# Interface changes in a minibinder against Cas2

The target was the CRISPR-associated endoribonuclease Cas2 from Verrucomicrobiae.

Target sequence: MLRLIAYDIAAPRRLARFAAVCQDFGVRVQKSLFECWLEQDAFDRLWDRLLAEMDGEEDSLIAYTLDQSAATKRRQAGTKAHLTDPVHLYVV

Starting minibinder: SKENALLAIQTAELFKEKKKEYKEIMKNPKSPEDYARADELVDEMSKLIKKLRELRGGKRFSSIEEYKKEVEKAKKEYEEYLKEENQ

Predicted complex (target, then binder):
């Protein structure tokens, strides 16, 4: 399934860490938005690491899960917007 | 169970201690050793979150408030155990 990870992190160093953690699991598609093609166990590992790092009083963390049907309906525009697919993640 | 409630409380307490150390390091990291310790702490904390989930029936928390509520439930369960033990 496709996991969309979006965050708003108050501290610059913690923000950089969020990006580094998410890059182990997926691809950055906006400054604070990642596309992660993960089954439940890998998603649990990602979520647990993000919860470990976040400040529950200052930070915001959101995840959306899209099945294959929903994922095919994504749209993009612009020079830097690149949607991902499951094969791309396995190669990387 | 009574043993699982105690283990959940201990897991949550250890997580809070590691979180405190992590926060101190990340205020002003000065060396590669600081970043290495921060990475160790994140790994350790993520394992403690997984352990708490397992001790609480595999429940996945969809928010930080659900996590906090589950810790409070475990504390109340353990307190009831201690009352029964002292009778």
């Amino acid at each position: 399934m496709l996991r969309l990870i979006a965050y708003d992190i108050a501290a610059p160093r913690r923000l950089a860490r969020f990006a580094a953690v998410c890059q182990d699991f997926g691809v950055r598609v906006q400054k604070s938005l990642f596309e992660c093609w993960l089954e439940q166990d890998a998603f649990d590992r990602l979520w647990d690491r993000l919860l470990a790092e976040m400040d529950g009083e200052e930070d915001s963390l959101i995840a959306y899960t899209l099945d294959q049907s929903a994922a095919t309906k994504r749209r993009q525009a612009g020079t830097k917007a690149h949607l991902t697919d499951p094969v791309h993640l396995y190669v990387v | 169970s009574k043993e699982n409630a105690l283990l959940a409380i201990q897991t949550a307490e250890l997580f809070k201690e590691k979180k405190k150390e992590y926060k101190e390091i990340m205020k002003n990291p000065k060396s590669p050793e600081d970043y290495a310790r921060a990475d160790e702490l994140v790994d350790e904390m993520s394992k403690l979150i997984k352990k708490l989930r397992e001790l609480r029936g595999g429940k996945r928390f969809s928010s930080i408030e659900e996590y906090k509520k589950e810790v409070e439930k475990a504390k109340k369960e353990y307190e009831e155990y201690l009352k029964e033990e002292n009778q």

All structures and binding outcomes here were predicted by a model, and none was measured experimentally.

## Helix 2 and the loops on either side

S46D was predicted to be very harmful compared with the starting design. In binder helix 2, Ser46 had rested against target Asp48 and Arg49, but with aspartate there the model could not place the binder reliably. A carboxylate so near Asp48 was probably repelled, despite the neighbouring arginine.

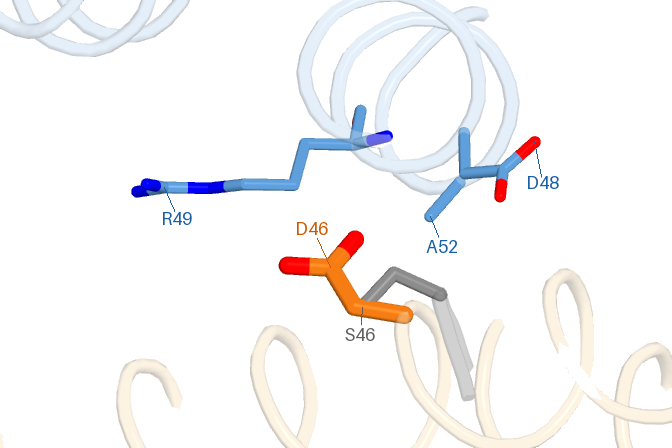
S46D overlaid on the earlier pose, with the old side chain in gray, the new one in orange, and target Asp48, Arg49 and Ala52 in blue. Only one of the repeated predictions is pictured each time, with dashes for its possible hydrogen bonds; the description keeps to bonds found in a majority of the models.

K23N+S62M underperformed badly in silico. Binder Lys23, in helix 1, had only grazed target Asp55, as Ser62, in the loop after helix 2, had grazed target Trp47. Such faint contacts did not explain why the variant lacked a dependable binding mode, and neither change could be singled out.

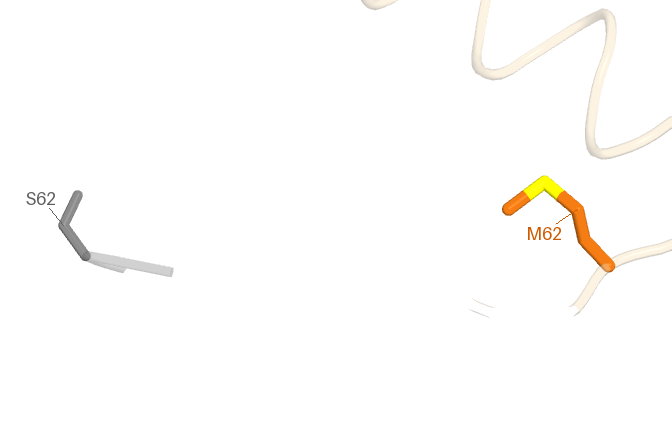
S62M overlaid on the earlier pose, with no target residue near enough to draw.

N28V+S62Y was predicted to be harmful. In the loop before helix 2, binder Val28 brushed target Arg13 just as asparagine had, while Tyr62 gained a backbone hydrogen bond to target Trp47. These contacts offered no reason for the decline.

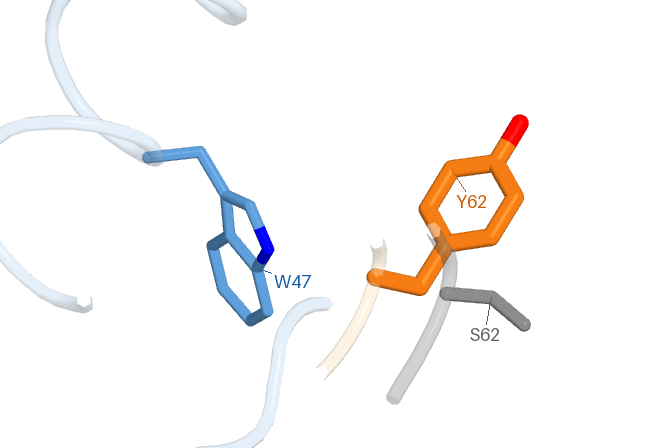
S62Y beside target Trp47.

S46E fell far below the starting design in silico. The binder serine's packing against target Asp48 and Arg49 again gave way to an uncertain placement. Since acids of both lengths failed, this site seemed to reject negative charge, extra bulk or both.

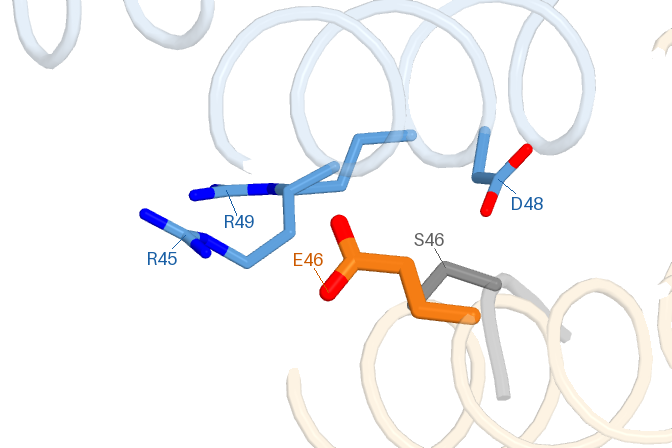
S46E overlaid on the earlier pose, near target Arg45, Asp48 and Arg49.

R60P outperformed the starting design in silico and became the incumbent. Binder Arg60 had lain against target Gln40 and Asp44, forming a salt bridge with the latter. Proline kept only the packing against Asp44, but nearby binder Ser62 gained a backbone hydrogen bond to target Trp47. Proline restricts backbone motion, so it may have held this loop in a shape worth more than the salt bridge.

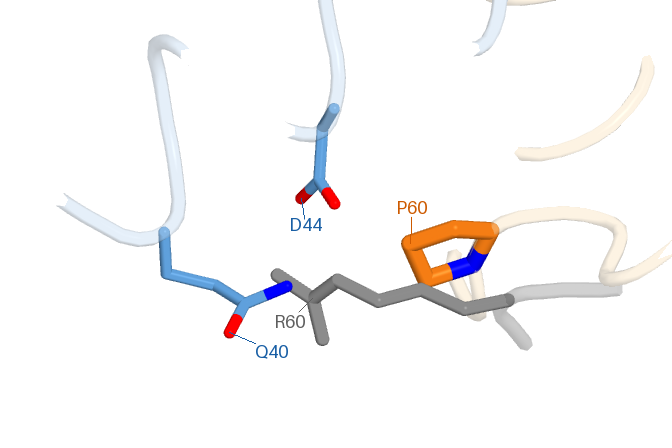
R60P with target Gln40 and Asp44.

## The face formed by helices 1 and 2

D39R underperformed the new incumbent in silico. Binder Asp39, in helix 2, had formed a salt bridge with target Arg17, whereas arginine made only glancing contact. Replacing an attractive pair with like charges was the likely cost.

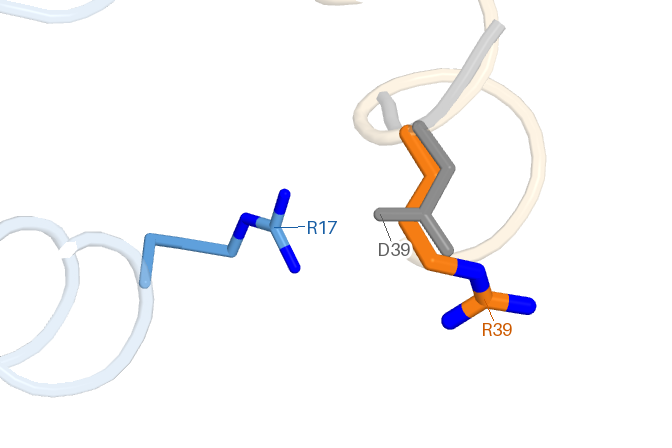
D39R opposite target Arg17.

I49K was predicted to be severely harmful. Binder Ile49, further along helix 2, had nestled against target Asp48, Leu51 and Ala52, and the lysine variant had no well-defined bound position. The nonpolar leucine and alanine probably suited a branched hydrocarbon much better than a charged group that needed water or a partner.

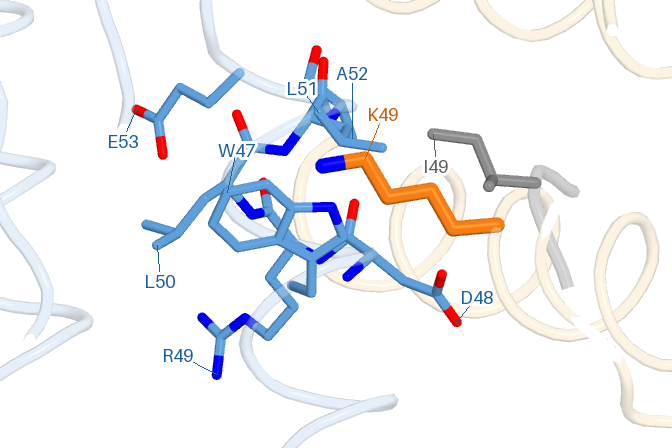
I49K overlaid on the earlier pose, along target residues Trp47 to Glu53.

K19M+D39N underperformed by a wide margin in silico, leaving the complex uncertain. Binder Lys19, in helix 1, had hydrogen bonded to the backbone of target Ala52, Glu53 and Met54, at the end of a helix where exposed carbonyls welcome a positive donor. Methionine could not fill that role, and binder Asn39 lacked the charge that had paired with target Arg17. Either loss could have been responsible.

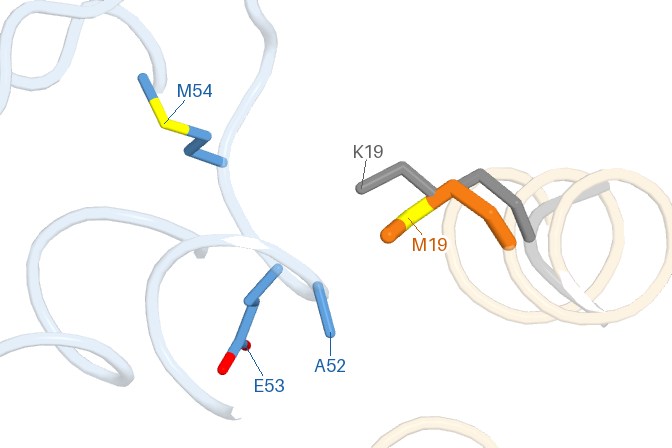
K19M overlaid on the earlier pose, by target Ala52, Glu53 and Met54.

Y22F was predicted to be harmful. Binder Tyr22, in helix 1, had both packed against target Glu53 and hydrogen bonded to it. Phenylalanine lay against Glu53 and target Arg17 but had no hydroxyl to donate, and the bond from binder Ser62 to target Trp47 also disappeared. Ring packing alone apparently could not replace the polar contact.

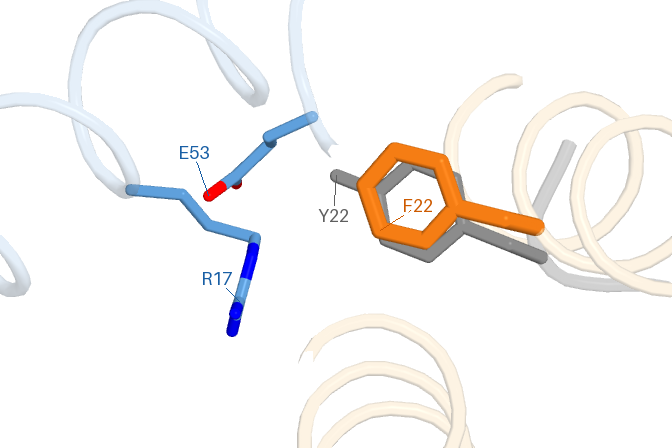
Y22F with target Arg17 and Glu53.

Y35M+I49K trailed the incumbent badly in silico, and no trustworthy arrangement emerged. Binder Tyr35, in helix 2, had hydrogen bonded to target Arg13, while Ile49 had covered the patch around target Leu51. I49K had been very damaging alone, so this variant said little about methionine at position 35.

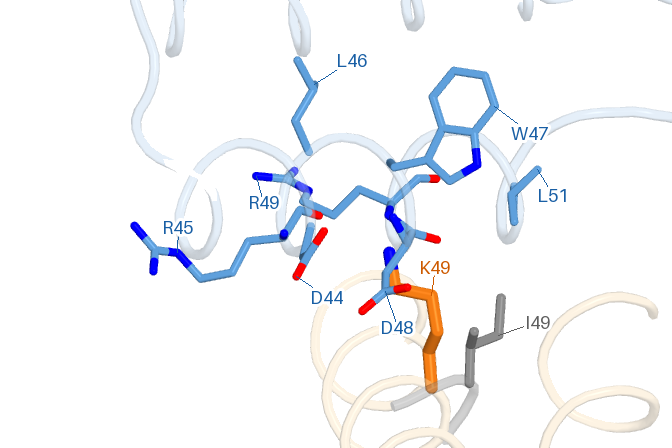
I49K overlaid on the earlier pose, among target residues including Trp47, Asp48 and Leu51.

D39N+I49T was predicted to be very harmful, with the binder's position again unresolved. One change neutralised the partner of target Arg17, and the other offered a smaller, more polar side chain to target Leu51 and Ala52. Both were plausible causes, but neither was tried alone.

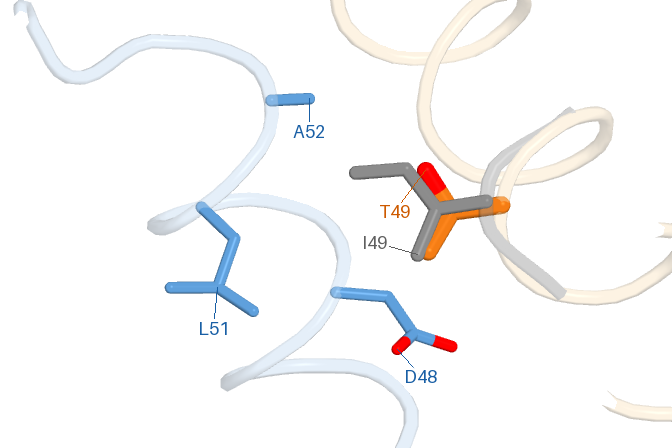
I49T overlaid on the earlier pose, facing target Asp48, Leu51 and Ala52.

## Around target Arg13, Arg17 and Arg49

Y35E was predicted to be helpful and was carried forward with R60P. Where binder Tyr35 had hydrogen bonded to target Arg13, glutamate formed salt bridges with Arg13 and Arg17. The backbones of binder Ile25 and Asn28 also gained hydrogen bonds to Arg13. An acid complemented this positive patch and may have steered Arg13 toward the end of binder helix 1.

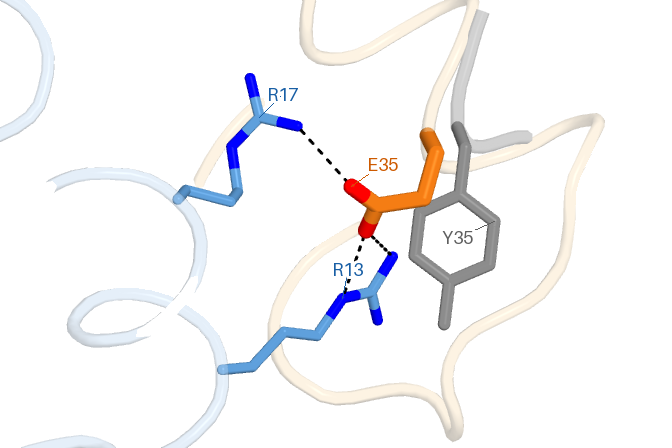
Y35E with target Arg13 and Arg17.

V42G+S46A outperformed that incumbent in silico, and both changes were kept. In helix 2, binder Val42 had pressed against target Glu53, whereas glycine only skimmed target Arg49, Ala52 and Glu53. Binder Ala46 preserved the serine's packing against target Asp48 and Arg49.

Elsewhere, binder Asp39 gained a salt bridge and a backbone hydrogen bond with target Arg49, and binder Pro29 gained a backbone hydrogen bond to target Arg13. The bonds from binder Lys19 to the target Glu53 backbone and from binder Ser62 to target Trp47 were lost. Smaller side chains may have let the helix settle more favorably, although the effects of the two changes could not be separated.

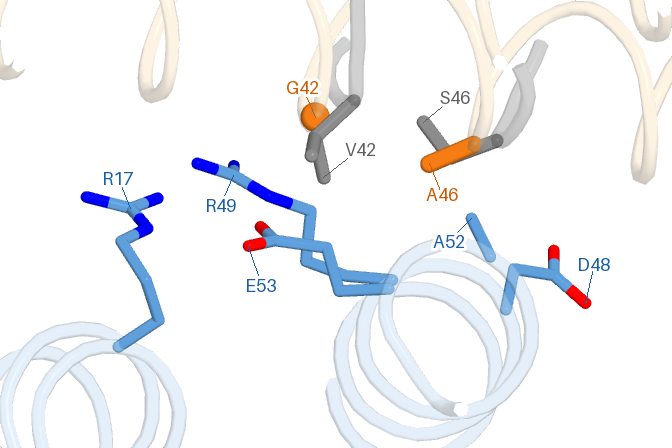
V42G+S46A with target Arg17, Asp48, Arg49, Ala52 and Glu53.

A38I was predicted to be harmless but brought no gain, so it was not kept. Binder Ala38, in helix 2, had scarcely reached target Arg17, and isoleucine packed against it. However, binder Ile25, Asn28 and Pro29 lost their backbone hydrogen bonds to target Arg13, with Pro29 resting against it instead. The added packing and lost bonds may have cancelled out.

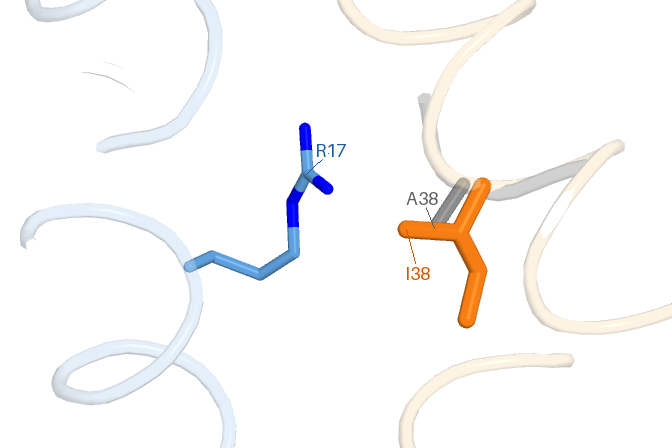
A38I next to target Arg17.

Y22D underperformed in silico. The binder tyrosine's hydrogen bond and packing with target Glu53 were replaced by a close approach of negative charges, which probably repelled each other. Binder Met26 also slipped off target Arg17, and binder Ile25 and Asn28 lost their bonds to target Arg13. A restored bond from binder Lys19 to the Glu53 backbone and packing of binder Pro29 against Arg13 did not appear to compensate.

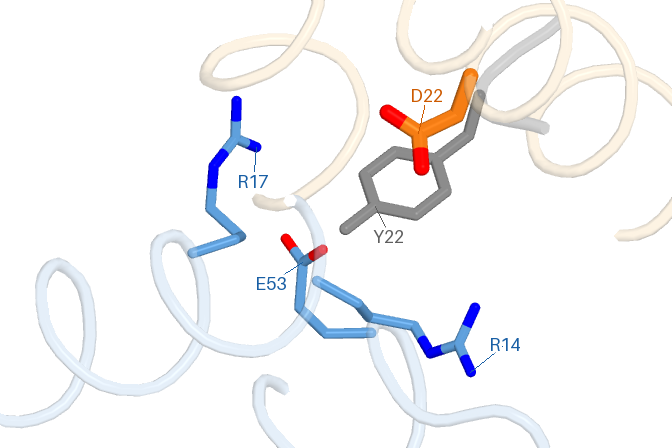
Y22D among target Arg14, Arg17 and Glu53.

E35D came out about level with the incumbent in silico, and Glu35 stayed. By this stage the binder glutamate formed its salt bridge with target Arg17. The shorter aspartate paired with target Arg13 instead, and binder Ser62 regained its backbone bond to target Trp47. The negative charge seemed to matter more than which arginine received it.

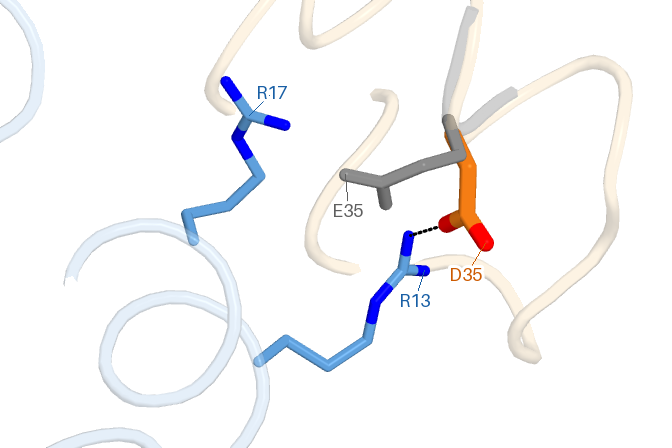
E35D with target Arg13 and Arg17.

D34H was predicted to be harmless, with no advantage, and was not adopted. Binder Asp34, in helix 2, had lightly brushed target Arg13, and histidine made no consistent target contact. Binder Ala38 came to rest against target Arg17, while binder Ile25 and Pro29 lost their backbone bonds to Arg13. Position 34 appeared to be peripheral.

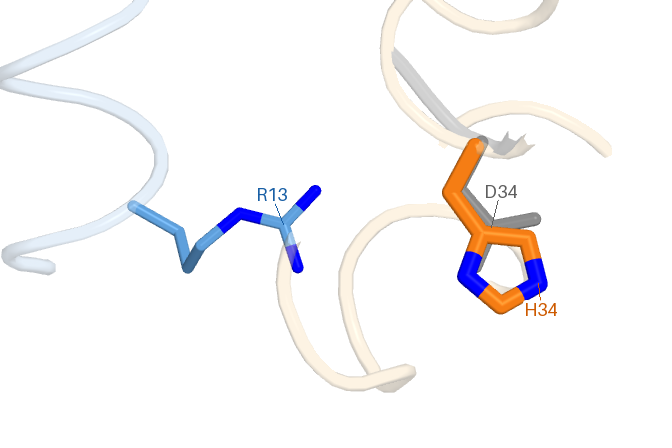
D34H near target Arg13.

Y22Q+A46T underperformed heavily in silico. Binder Gln22 still hydrogen bonded to target Glu53 but lacked the ring's packing, while Thr46 remained against target Asp48 and Arg49. Binder Ile25 and Asn28 lost their bonds to target Arg13, and binder Glu35 lost its salt bridge to target Arg17.

The decline came despite new salt bridges from binder Lys23 to target Asp55 and from binder Asp43 to target Arg49, and a recovered bond from binder Lys19 to the Glu53 backbone. The missing ring, the branched threonine or both may have shifted the binder away from Arg13 and Arg17.

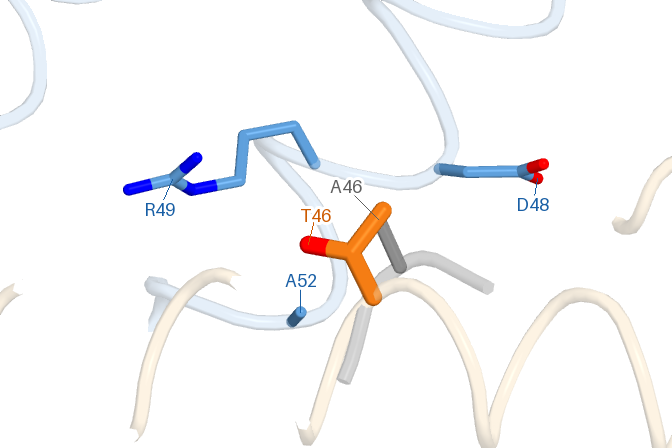
A46T against target Asp48, Arg49 and Ala52.

## The interface as a whole

The best design overall carried Y35E+V42G+S46A+R60P. It far outperformed the starting design in silico, and its interface was predicted with confidence.

Final minibinder: SKENALLAIQTAELFKEKKKEYKEIMKNPKSPEDEARADELGDEMAKLIKKLRELRGGKPFSSIEEYKKEVEKAKKEYEEYLKEENQ

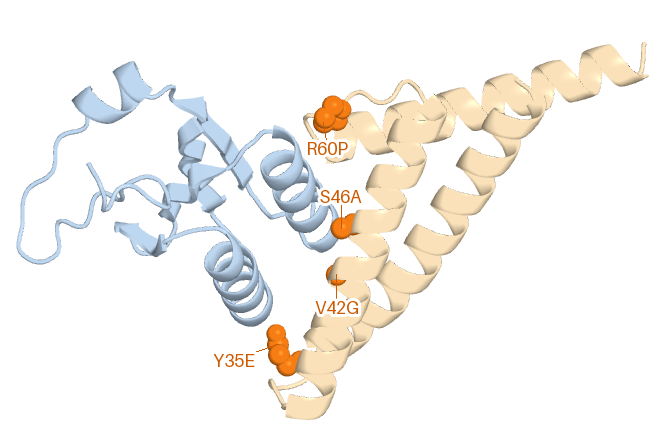
The final complex, with the target in pale blue, the binder in pale orange and the side chains that differ from the start as orange spheres.

The predictions favored nonpolar cover for target Leu51 and Ala52, supplied by binder Ile49 along with Phe15, Met45 and Ile64, although those last three were never varied. Nearby, they favored small residues at binder positions 42 and 46, with glycine and alanine helping as a pair. Tyrosine was preferred at position 22, probably because it offered target Glu53 both a ring and a hydroxyl. Binder Lys19 donated hydrogen bonds to the end of the same target helix.

Around this core, the favored design matched the target's charges. An acid of either length at binder position 35 faced target Arg13 and Arg17, binder Asp39 paired with target Arg17 and Arg49, and binder Arg53 paired with target Asp48. At the edges, the binder backbone held target Arg13 and Trp47, and proline was preferred to arginine at loop position 60.

The predictions argued against an acid at binder position 46, aspartate or phenylalanine at 22, arginine at 39 and lysine at 49. They also gave no reliable reward for extra contacts when the existing bonds to target Arg13 and Arg17 were lost in exchange.